User: The target is an integrase DNA-binding domain-containing protein from Bacillota.

Target sequence: MQRRKDNKGRVLKDGEVYRKSDGLYMYRWTVKNGKRHTIYDATLEGLREKEEKIQRDLAEGIRIPE

Starting nanobody, numbered sequentially along the chain: QVQLQESGGGLVQAGGSLTLSCAVSGLTSSNGAVGWFRQAPGKEREFVAAINLASDDTYYTDSVKGRFTISRDNAKNTVFLQMNSLKPEDTAVYYCAAFTPGYYDSEHPVSVYNYWGQGTQVTVSS

A model of the two together, with the target as the first chain:
């Protein structure tokens, strides 16, 4: 089974999606109340920077910025 | 404060060519994209093409591949759509749109591009 990859061959982590049709990256996660959230970035690097901040804020109980 | 202004629309015969321009101002994010969408009478607005502002990678819907080319001029903050081999089915209002990084509650491309121009009419006669 092949791993999910972007257009440059980079392997995507759980929750990360690369959309081939328009080249956007997404990160999805679910909070305790079951609500699903999605962020978008046009770069994997920018996505992962935001992703790390989200995971830190979730681990500390900090509200995600609007 | 992001503003987009399309130009270059008009009437053209089938087989002809047309270049659309999009003047972009106020866009400060390098992690964004600029795209072209179109809406034919009685149809939903649909994705046509996009250019990634960080990489200059380009993307096209299947029906325009090989006929349309998206490009940009960084010095002028302008994005272009070169349309060749035009067909009557290409008749639509064409919109320039910008994507910026952020939280979005939809996966639909029309819903995640959050800045839009007023549109320019392209009419392809047979």
């Amino acid at each position: 089974m092949q791993r999910r990859k972007d257009n440059k061959g980079r392997v995507l982590k759980d929750g990360e999606v690369y959309r081939k049709s328009d080249g956007l990256y997404m990160y999805r996660w679910t909070v305790k109340n079951g609500k699903r959230h999605t962020i978008y970035d046009a770069t994997l690097e920018g996505l992962r920077e935001k992703e790390e901040k989200i995971q830190r804020d979730l681990a500390e109980g900090i509200r995600i910025p609007e | 404060q992001v503003q987009l202004q399309e130009s270059g629309g008009g009437l053209v015969q089938a087989g002809g060519s047309l270049t659309l321009s999009c003047a972009v101002s106020g866009l400060t994010s390098s992690n964004g994209a600029v795209g072209w969408f179109r809406q034919a009478p009685g149809k939903e607005r649909e994705f046509v093409a996009a250019i990634n502002l960080a990489s200059d990678d380009t993307y096209y819907t299947d029906s325009v591949k090989g006929r349309f080319t998206i490009s940009r001029d960084n010095a002028k903050n302008t994005v272009f759509l070169q349309m060749n081999s035009l067909k009557p089915e290409d008749t639509a209002v064409y919109y320039c749109a910008a994507f910026t990084p952020g939280y979005y509650d939809s996966e639909h491309p029309v819903s995640v591009y959050n800045y839009w121009g007023q549109g320019t009419q392209v009419t392809v006669s047979s």

Reply: All structures and outcomes here are computed rather than measured, so real binding may differ.

User: What do p.Gly102Tyr and p.Ser106Pro do in the nanobody's CDR3?

Reply: Computed binding goes down, and no reliable pose emerges. In the starting design, both residues hydrogen-bond through their backbones to target Tyr40. A bulky ring or a rigid proline could disturb that arrangement, but this mutant cannot separate the two.

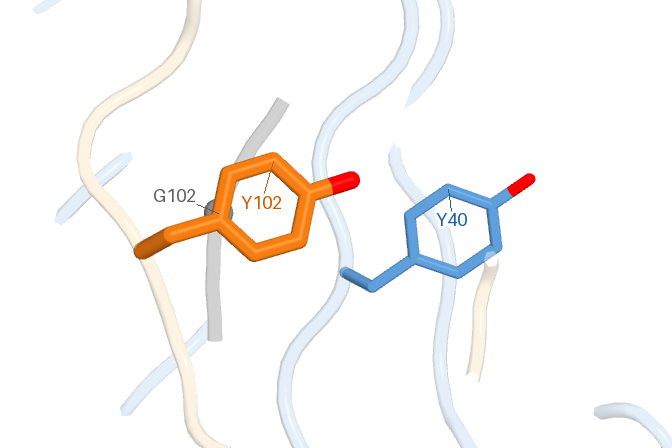
p.Gly102Tyr beside target Tyr40, with the old side chain gray, the new one orange and target residues blue. Throughout, dashed lines are the polar contacts of just the one model drawn; the text counts only contacts that most of the models share.

User: What about p.Ala50Gly and p.Ser55Phe in CDR2, with p.Tyr113Val in CDR3?

Reply: Computed binding goes down sharply, leaving the pose uncertain. Ala50 only grazes target Asp22, Tyr113 grazes Asp22 and Leu24, and Ser55 has no steady partner. Such light contacts don't explain the loss, though the mutations might alter loop support.

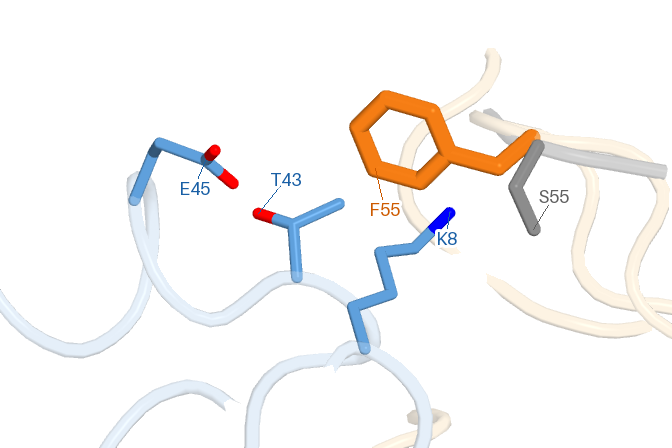
p.Ser55Phe, laid onto the earlier pose, near target Lys8, Thr43 and Glu45.

User: And p.Asn52Leu and p.Tyr59Phe in CDR2, plus p.Pro101Arg in CDR3?

Reply: This mutant's computed binding goes far down, with no dependable pose. Asn52 normally hydrogen-bonds to the backbone of target Ala42, Tyr59 hydrogen-bonds to target Tyr18, and Pro101 rests against target Asp41. Leucine and phenylalanine lack the polar groups for those bonds, which may contribute.

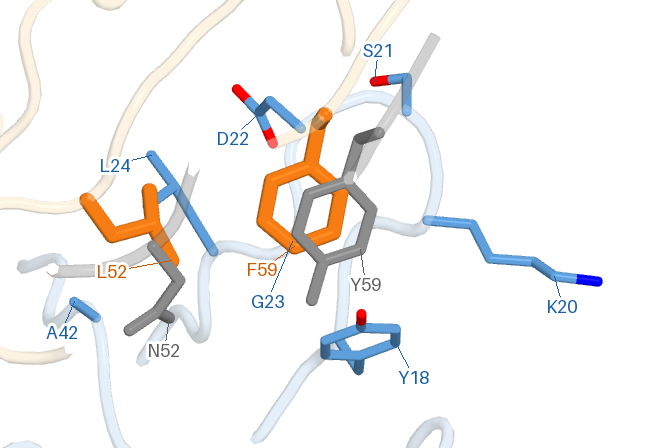
p.Tyr59Phe and p.Asn52Leu near target Tyr18, Asp22, Gly23 and Ala42.

User: How does p.Asn52Lys fare with the CDR3 mutations p.Tyr103Arg and p.Val112Ile?

Reply: Computed binding goes up, making this the running best. Lys52 keeps the bond to target Ala42 and adds one to the Gly23 backbone, lying against both; its long, amine-tipped chain seems suited to reaching backbone oxygens. Tyr103 lay against target Trp29, Ile39 and Ile64, whereas Arg103 touches Ile39 and Glu66 and hydrogen-bonds to His37 and the Pro65 backbone. Ile112 sits against target Tyr40, as valine did. The credit cannot be divided, and all three carry forward.

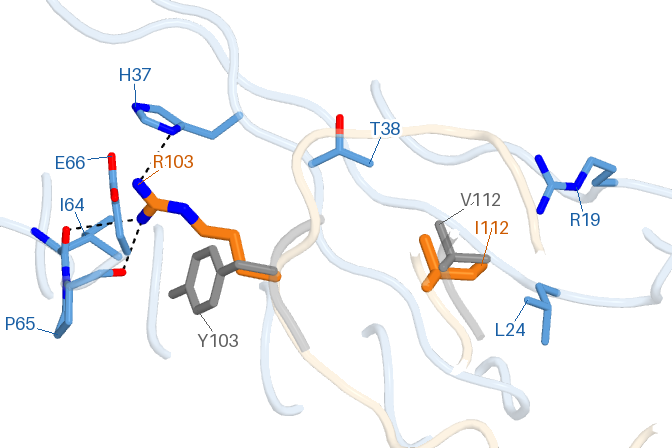
p.Tyr103Arg and p.Val112Ile with target Leu24, His37, Pro65 and Glu66.

User: On that background, what comes of p.Tyr59His, p.Phe99Leu and p.Pro101Tyr?

Reply: Computed binding goes down steeply. His59 stays against target Asp22 and Gly23 but loses the Tyr18 bond. In CDR3, Phe99 covered target Leu24, Tyr40, Asp41 and Ala42, while the smaller leucine reaches only Ala42. Tyr101 gives up the Asp41 contact, and binder Asn31 lets go of Asp41 and Ala42. New contacts with target Trp29 and His37 apparently cannot compensate.

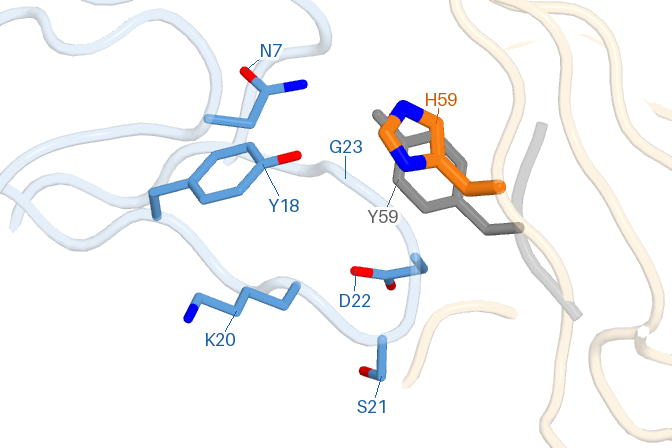
p.Tyr59His near target Tyr18, Ser21, Asp22 and Gly23.

User: What happens with p.Asp57Ser and p.Tyr59Met in CDR2, and p.Pro109Val in CDR3?

Reply: Again computed binding goes down a long way, and the pose is unresolved. In the running best, Asp57 only brushes target Asn7 and Lys8, and Pro109 brushes Arg19 and Asp22. Tyr59 is the likelier loss, since methionine offers neither a hydroxyl for target Tyr18 nor a ring to cover Ser21 through Gly23.

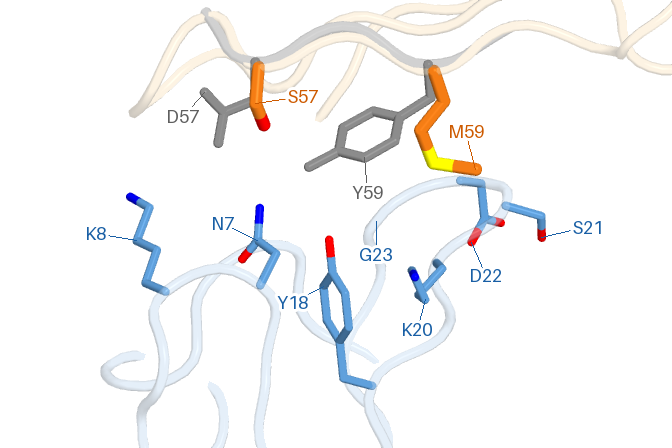
p.Tyr59Met and p.Asp57Ser, laid onto the earlier pose, near target Asn7, Lys8, Tyr18 and Asp22.

User: How about p.Asn31Asp in CDR1, with p.Ser106Arg and p.Glu107Leu in CDR3?

Reply: Computed binding goes down heavily, without a trustworthy pose. Asn31 hydrogen-bonds to target Asp41, so aspartate could put like charges together. Leucine cannot keep Glu107's salt bridge to target Arg28, and arginine adds bulk where Ser106 meets target Tyr40. Any of these could matter.

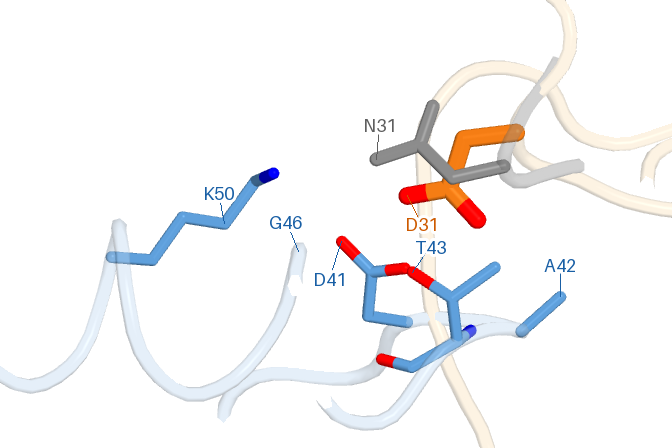
p.Asn31Asp, laid onto the earlier pose, beside target Asp41, Ala42 and Thr43.

User: What if p.Arg103Tyr is paired with p.His108Asn in CDR3?

Reply: Computed binding stays about level, so the running best stands. Tyr103 retains target Ile39 but drops the bonds to His37 and Pro65, suggesting that they matter little. Neither residue at 108 touches the target steadily.

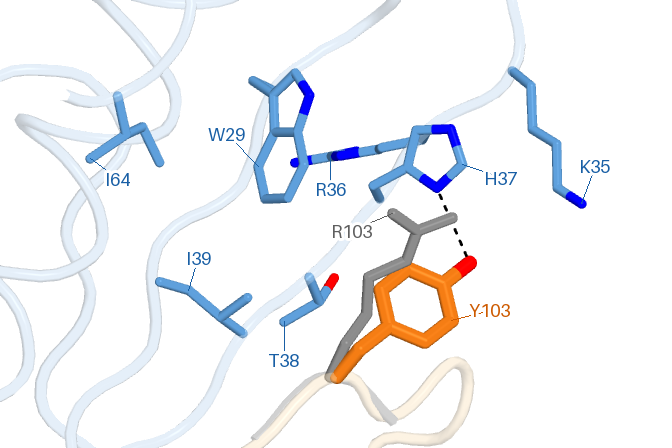
p.Arg103Tyr near target Trp29, His37 and Ile39.

User: And p.Arg103Tyr with p.Pro101Leu?

Reply: Here computed binding goes down markedly, and no convincing pose forms. Since Tyr103 is tolerated in the previous mutant, suspicion falls on Leu101. Proline's ring lies against target Asp41 and may also hold CDR3 in shape.

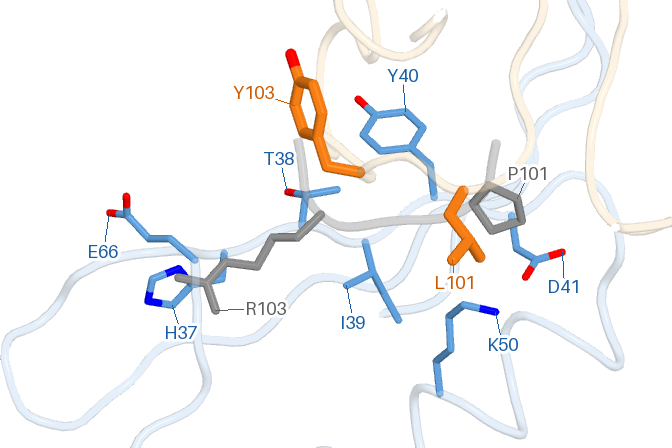
p.Arg103Tyr and p.Pro101Leu, laid onto the earlier pose, near target His37, Ile39 and Asp41.

User: What follows from p.Gly32Leu in CDR1, with p.Phe99Met and p.Tyr104Ile in CDR3?

Reply: Computed binding goes far down, and the placement is uncertain. Gly32 just skims target Ala42, while Tyr104 pairs its backbone with target Thr38 and leans on Tyr40. Methionine may fill Phe99's central site less well than a flat ring, though it is not tested alone.

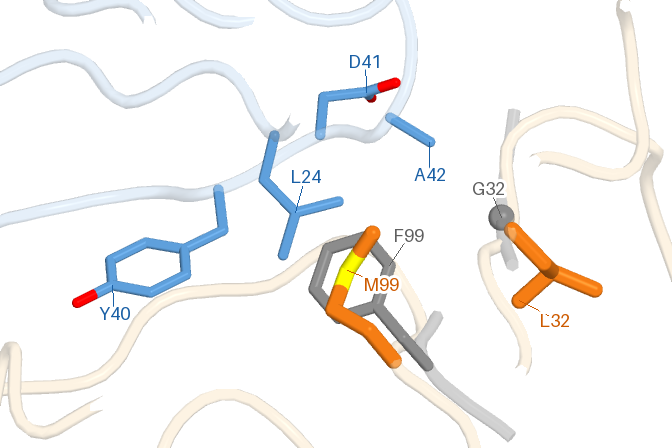
p.Phe99Met and p.Gly32Leu with target Leu24, Tyr40, Asp41 and Ala42.

User: What about p.Phe99Met with p.Glu107Trp?

Reply: Computed binding again goes down sharply, with no settled pose. Besides losing the ring over target Leu24 and Tyr40, this mutant removes the charge that pairs with target Arg28. Either could be responsible.

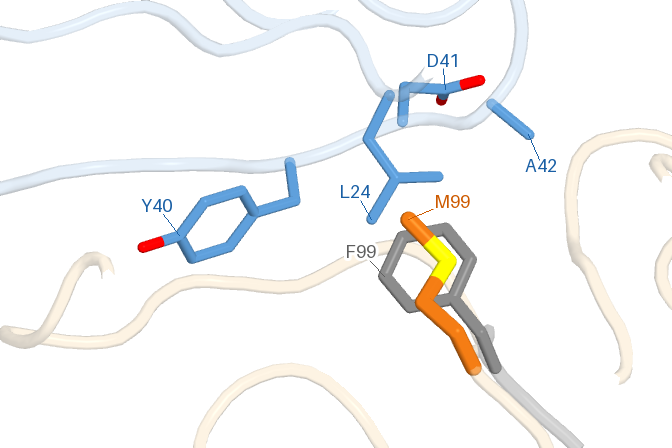
p.Phe99Met among target Leu24, Tyr40, Asp41 and Ala42.

User: How do p.Gly32Tyr and p.Ser55Asp fare?

Reply: They send computed binding up, and both join the running best. Ser55 hardly reached target Lys8, but Asp55 forms a salt bridge with it, and neighboring binder Asp57 hydrogen-bonds to target Asn7. Tyr32 only skims target Ala42, as glycine did. The charge pairing is the more visible explanation, although it is not isolated.

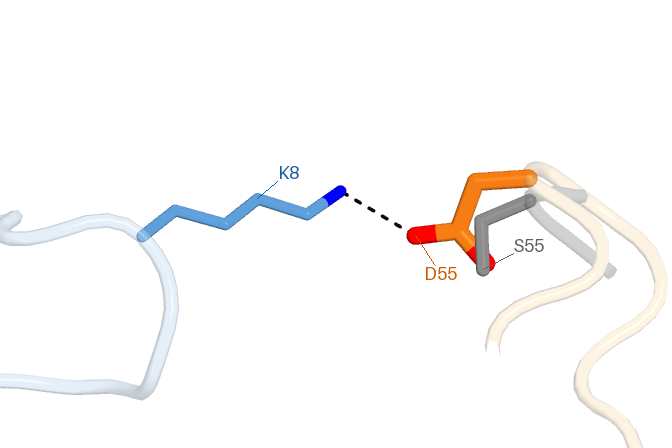
p.Ser55Asp beside target Lys8.

User: From there, what do p.Asp57Ile and p.Phe99Tyr do?

Reply: Computed binding goes down steeply, and the pose becomes unreliable. Isoleucine's side chain cannot hydrogen-bond to target Asn7. Tyrosine keeps the ring at 99, but its hydroxyl may fit poorly among target Leu24, Tyr40, Asp41 and Ala42.

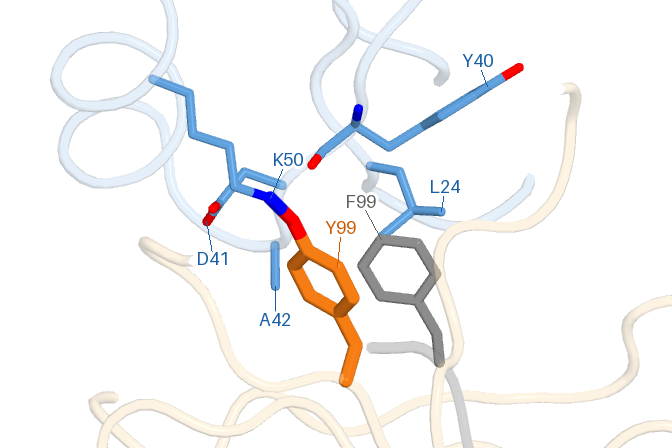
p.Phe99Tyr among target Leu24, Tyr40, Asp41 and Ala42.

User: And p.Phe99Tyr with p.Arg103Ala and p.Glu107Gln?

Reply: The result is similar: computed binding goes far down, with no clear pose. Alanine shortens the side chain lying against target His37 and Ile39, and glutamine removes the charge facing Arg28. Tyr99 is common to both mutants, which is suggestive without being decisive.

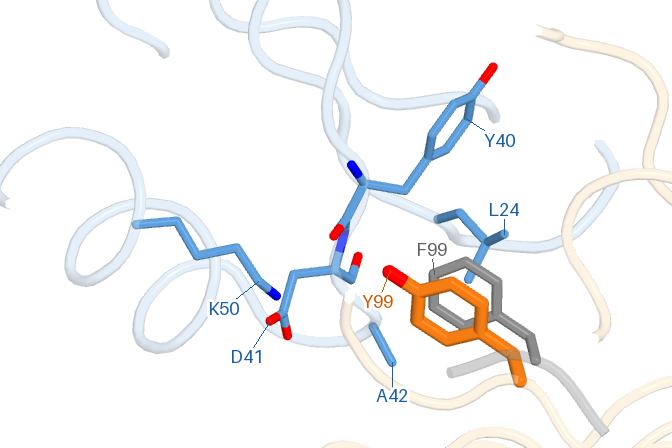
p.Phe99Tyr near target Leu24, Tyr40, Ala42 and Lys50.

User: What is the effect of p.Tyr104Arg with p.His108Asn?

Reply: Computed binding goes up, giving a new running best with both mutations. Like tyrosine, Arg104 pairs its backbone with target Thr38 and lies against Tyr40, as arginine's long chain and flat tip allow. Asn108 has no steady partner, and binder Ile112 loses a contact with target Leu24. The contacts don't explain the gain.

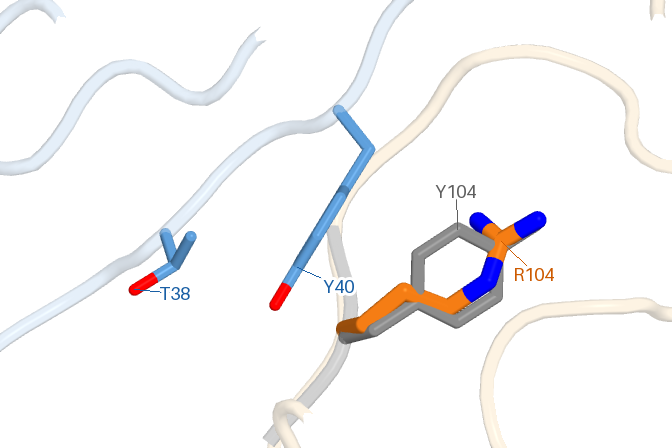
p.Tyr104Arg with target Thr38 and Tyr40.

User: What about p.Ser106Ala and p.Pro109Val?

Reply: Computed binding is essentially unchanged, and neither is kept. Ala106 preserves the backbone bond to target Tyr40, so serine's hydroxyl appears dispensable. Val109 sits more firmly against target Asp22 than proline does, without evident benefit.

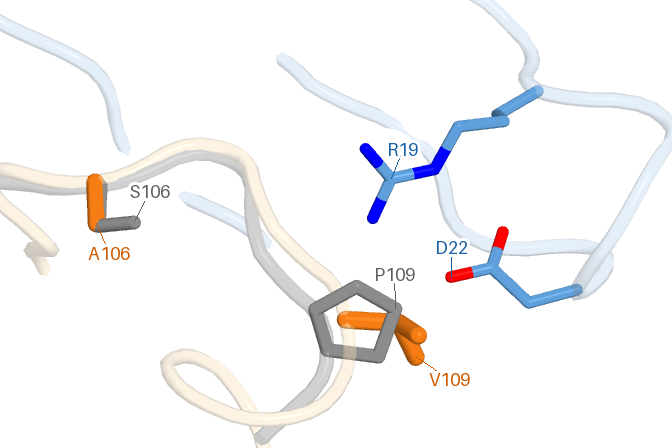
p.Pro109Val and p.Ser106Ala near target Arg19 and Asp22.

User: And p.Lys52Asp with p.Glu107Gln?

Reply: Together they drive computed binding far down, leaving no credible pose. Aspartate is short and cannot donate hydrogen bonds to the backbone oxygens of target Gly23 and Ala42 as lysine can. Glutamine forfeits the salt bridge to target Arg28. Their shares of the loss are unknown.

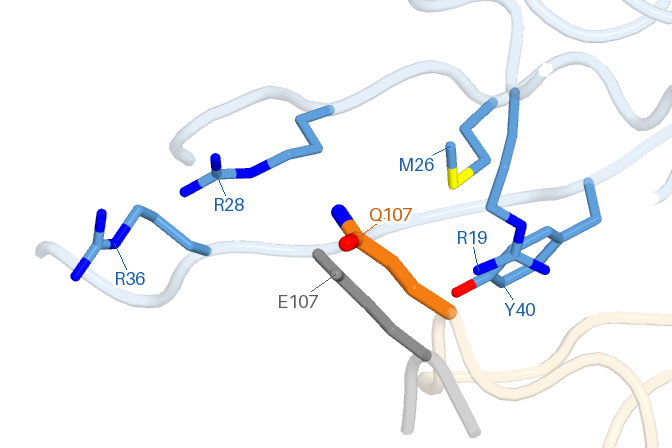
p.Glu107Gln near target Arg19, Arg28 and Tyr40.

User: What do p.Arg103Tyr, p.Arg104Tyr and p.Ser106Pro do together?

Reply: Computed binding goes down, though the contacts don't show why. Position 103 still touches target Trp29 and Ile39, 104 still meets Thr38 and Tyr40, and Pro106 keeps the backbone bond to Tyr40. Undoing Arg104 may contribute, as may proline's stiffness.

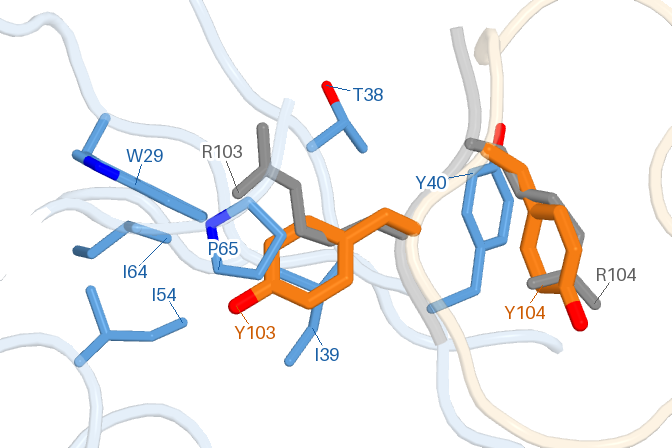
p.Arg103Tyr and p.Arg104Tyr with target Trp29, Thr38, Ile39 and Tyr40.

User: How about p.Asp55Tyr with p.Ser106Met?

Reply: With this pair, computed binding goes down. Tyr55 loses the salt bridge to target Lys8 and merely brushes Glu45, while binder Asp57 loses its bond to target Asn7. Met106 only grazes target Tyr40, with the backbone bond gone. This fits a preference for an acid at 55 and a compact residue at 106.

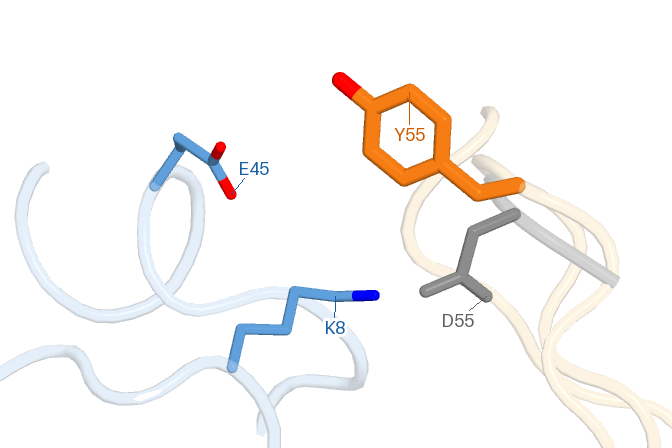
p.Asp55Tyr near target Lys8 and Glu45.

User: Which design is best overall?

Reply: It is the one carrying p.Gly32Tyr, p.Asn52Lys, p.Ser55Asp, p.Tyr103Arg, p.Tyr104Arg, p.His108Asn and p.Val112Ile. Its computed binding is far above the starting design's, and its interface is predicted with confidence.

Its sequence: QVQLQESGGGLVQAGGSLTLSCAVSGLTSSNYAVGWFRQAPGKEREFVAAIKLADDDTYYTDSVKGRFTISRDNAKNTVFLQMNSLKPEDTAVYYCAAFTPGRRDSENPVSIYNYWGQGTQVTVSS

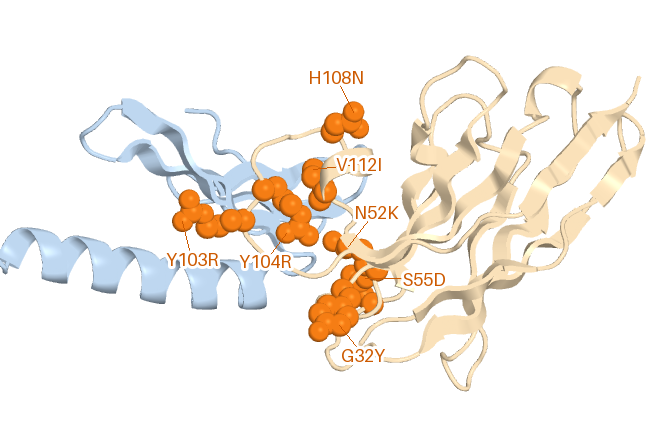
The final complex, with the target pale blue, the binder pale orange and side chains that differ from the start as orange spheres.

User: What does this target want from a binder?

Reply: The predictions favor a CDR3 that runs along the target strand from Thr38 to Asp41, with backbone hydrogen bonds from binder positions 102, 104 and 106. Phe99 supplies a nonpolar ring over target Leu24 and Tyr40, supported by Pro101 and a small Gly102. Arginine or tyrosine suits 103, arginine appears preferable at 104, serine or alanine fits 106, and Ile112 adds a hydrophobic contact with Tyr40.

Around that core, they favor matched polar groups: binder Asp55 and Glu107 opposite target Lys8 and Arg28, Asp57 by target Asn7, and Asn31 by target Asp41. Lys52 donates to the target backbone at Gly23 and Ala42, while Tyr59 offers a hydroxyl to target Tyr18 and joins framework Phe47 against Asp22.

They disfavor replacing Tyr59, Phe99, Pro101 or Glu107, putting an acid at 31 or 52, and adding bulk at 55, 102 or 106. Since every mutant combines mutations, each of these preferences remains an inference.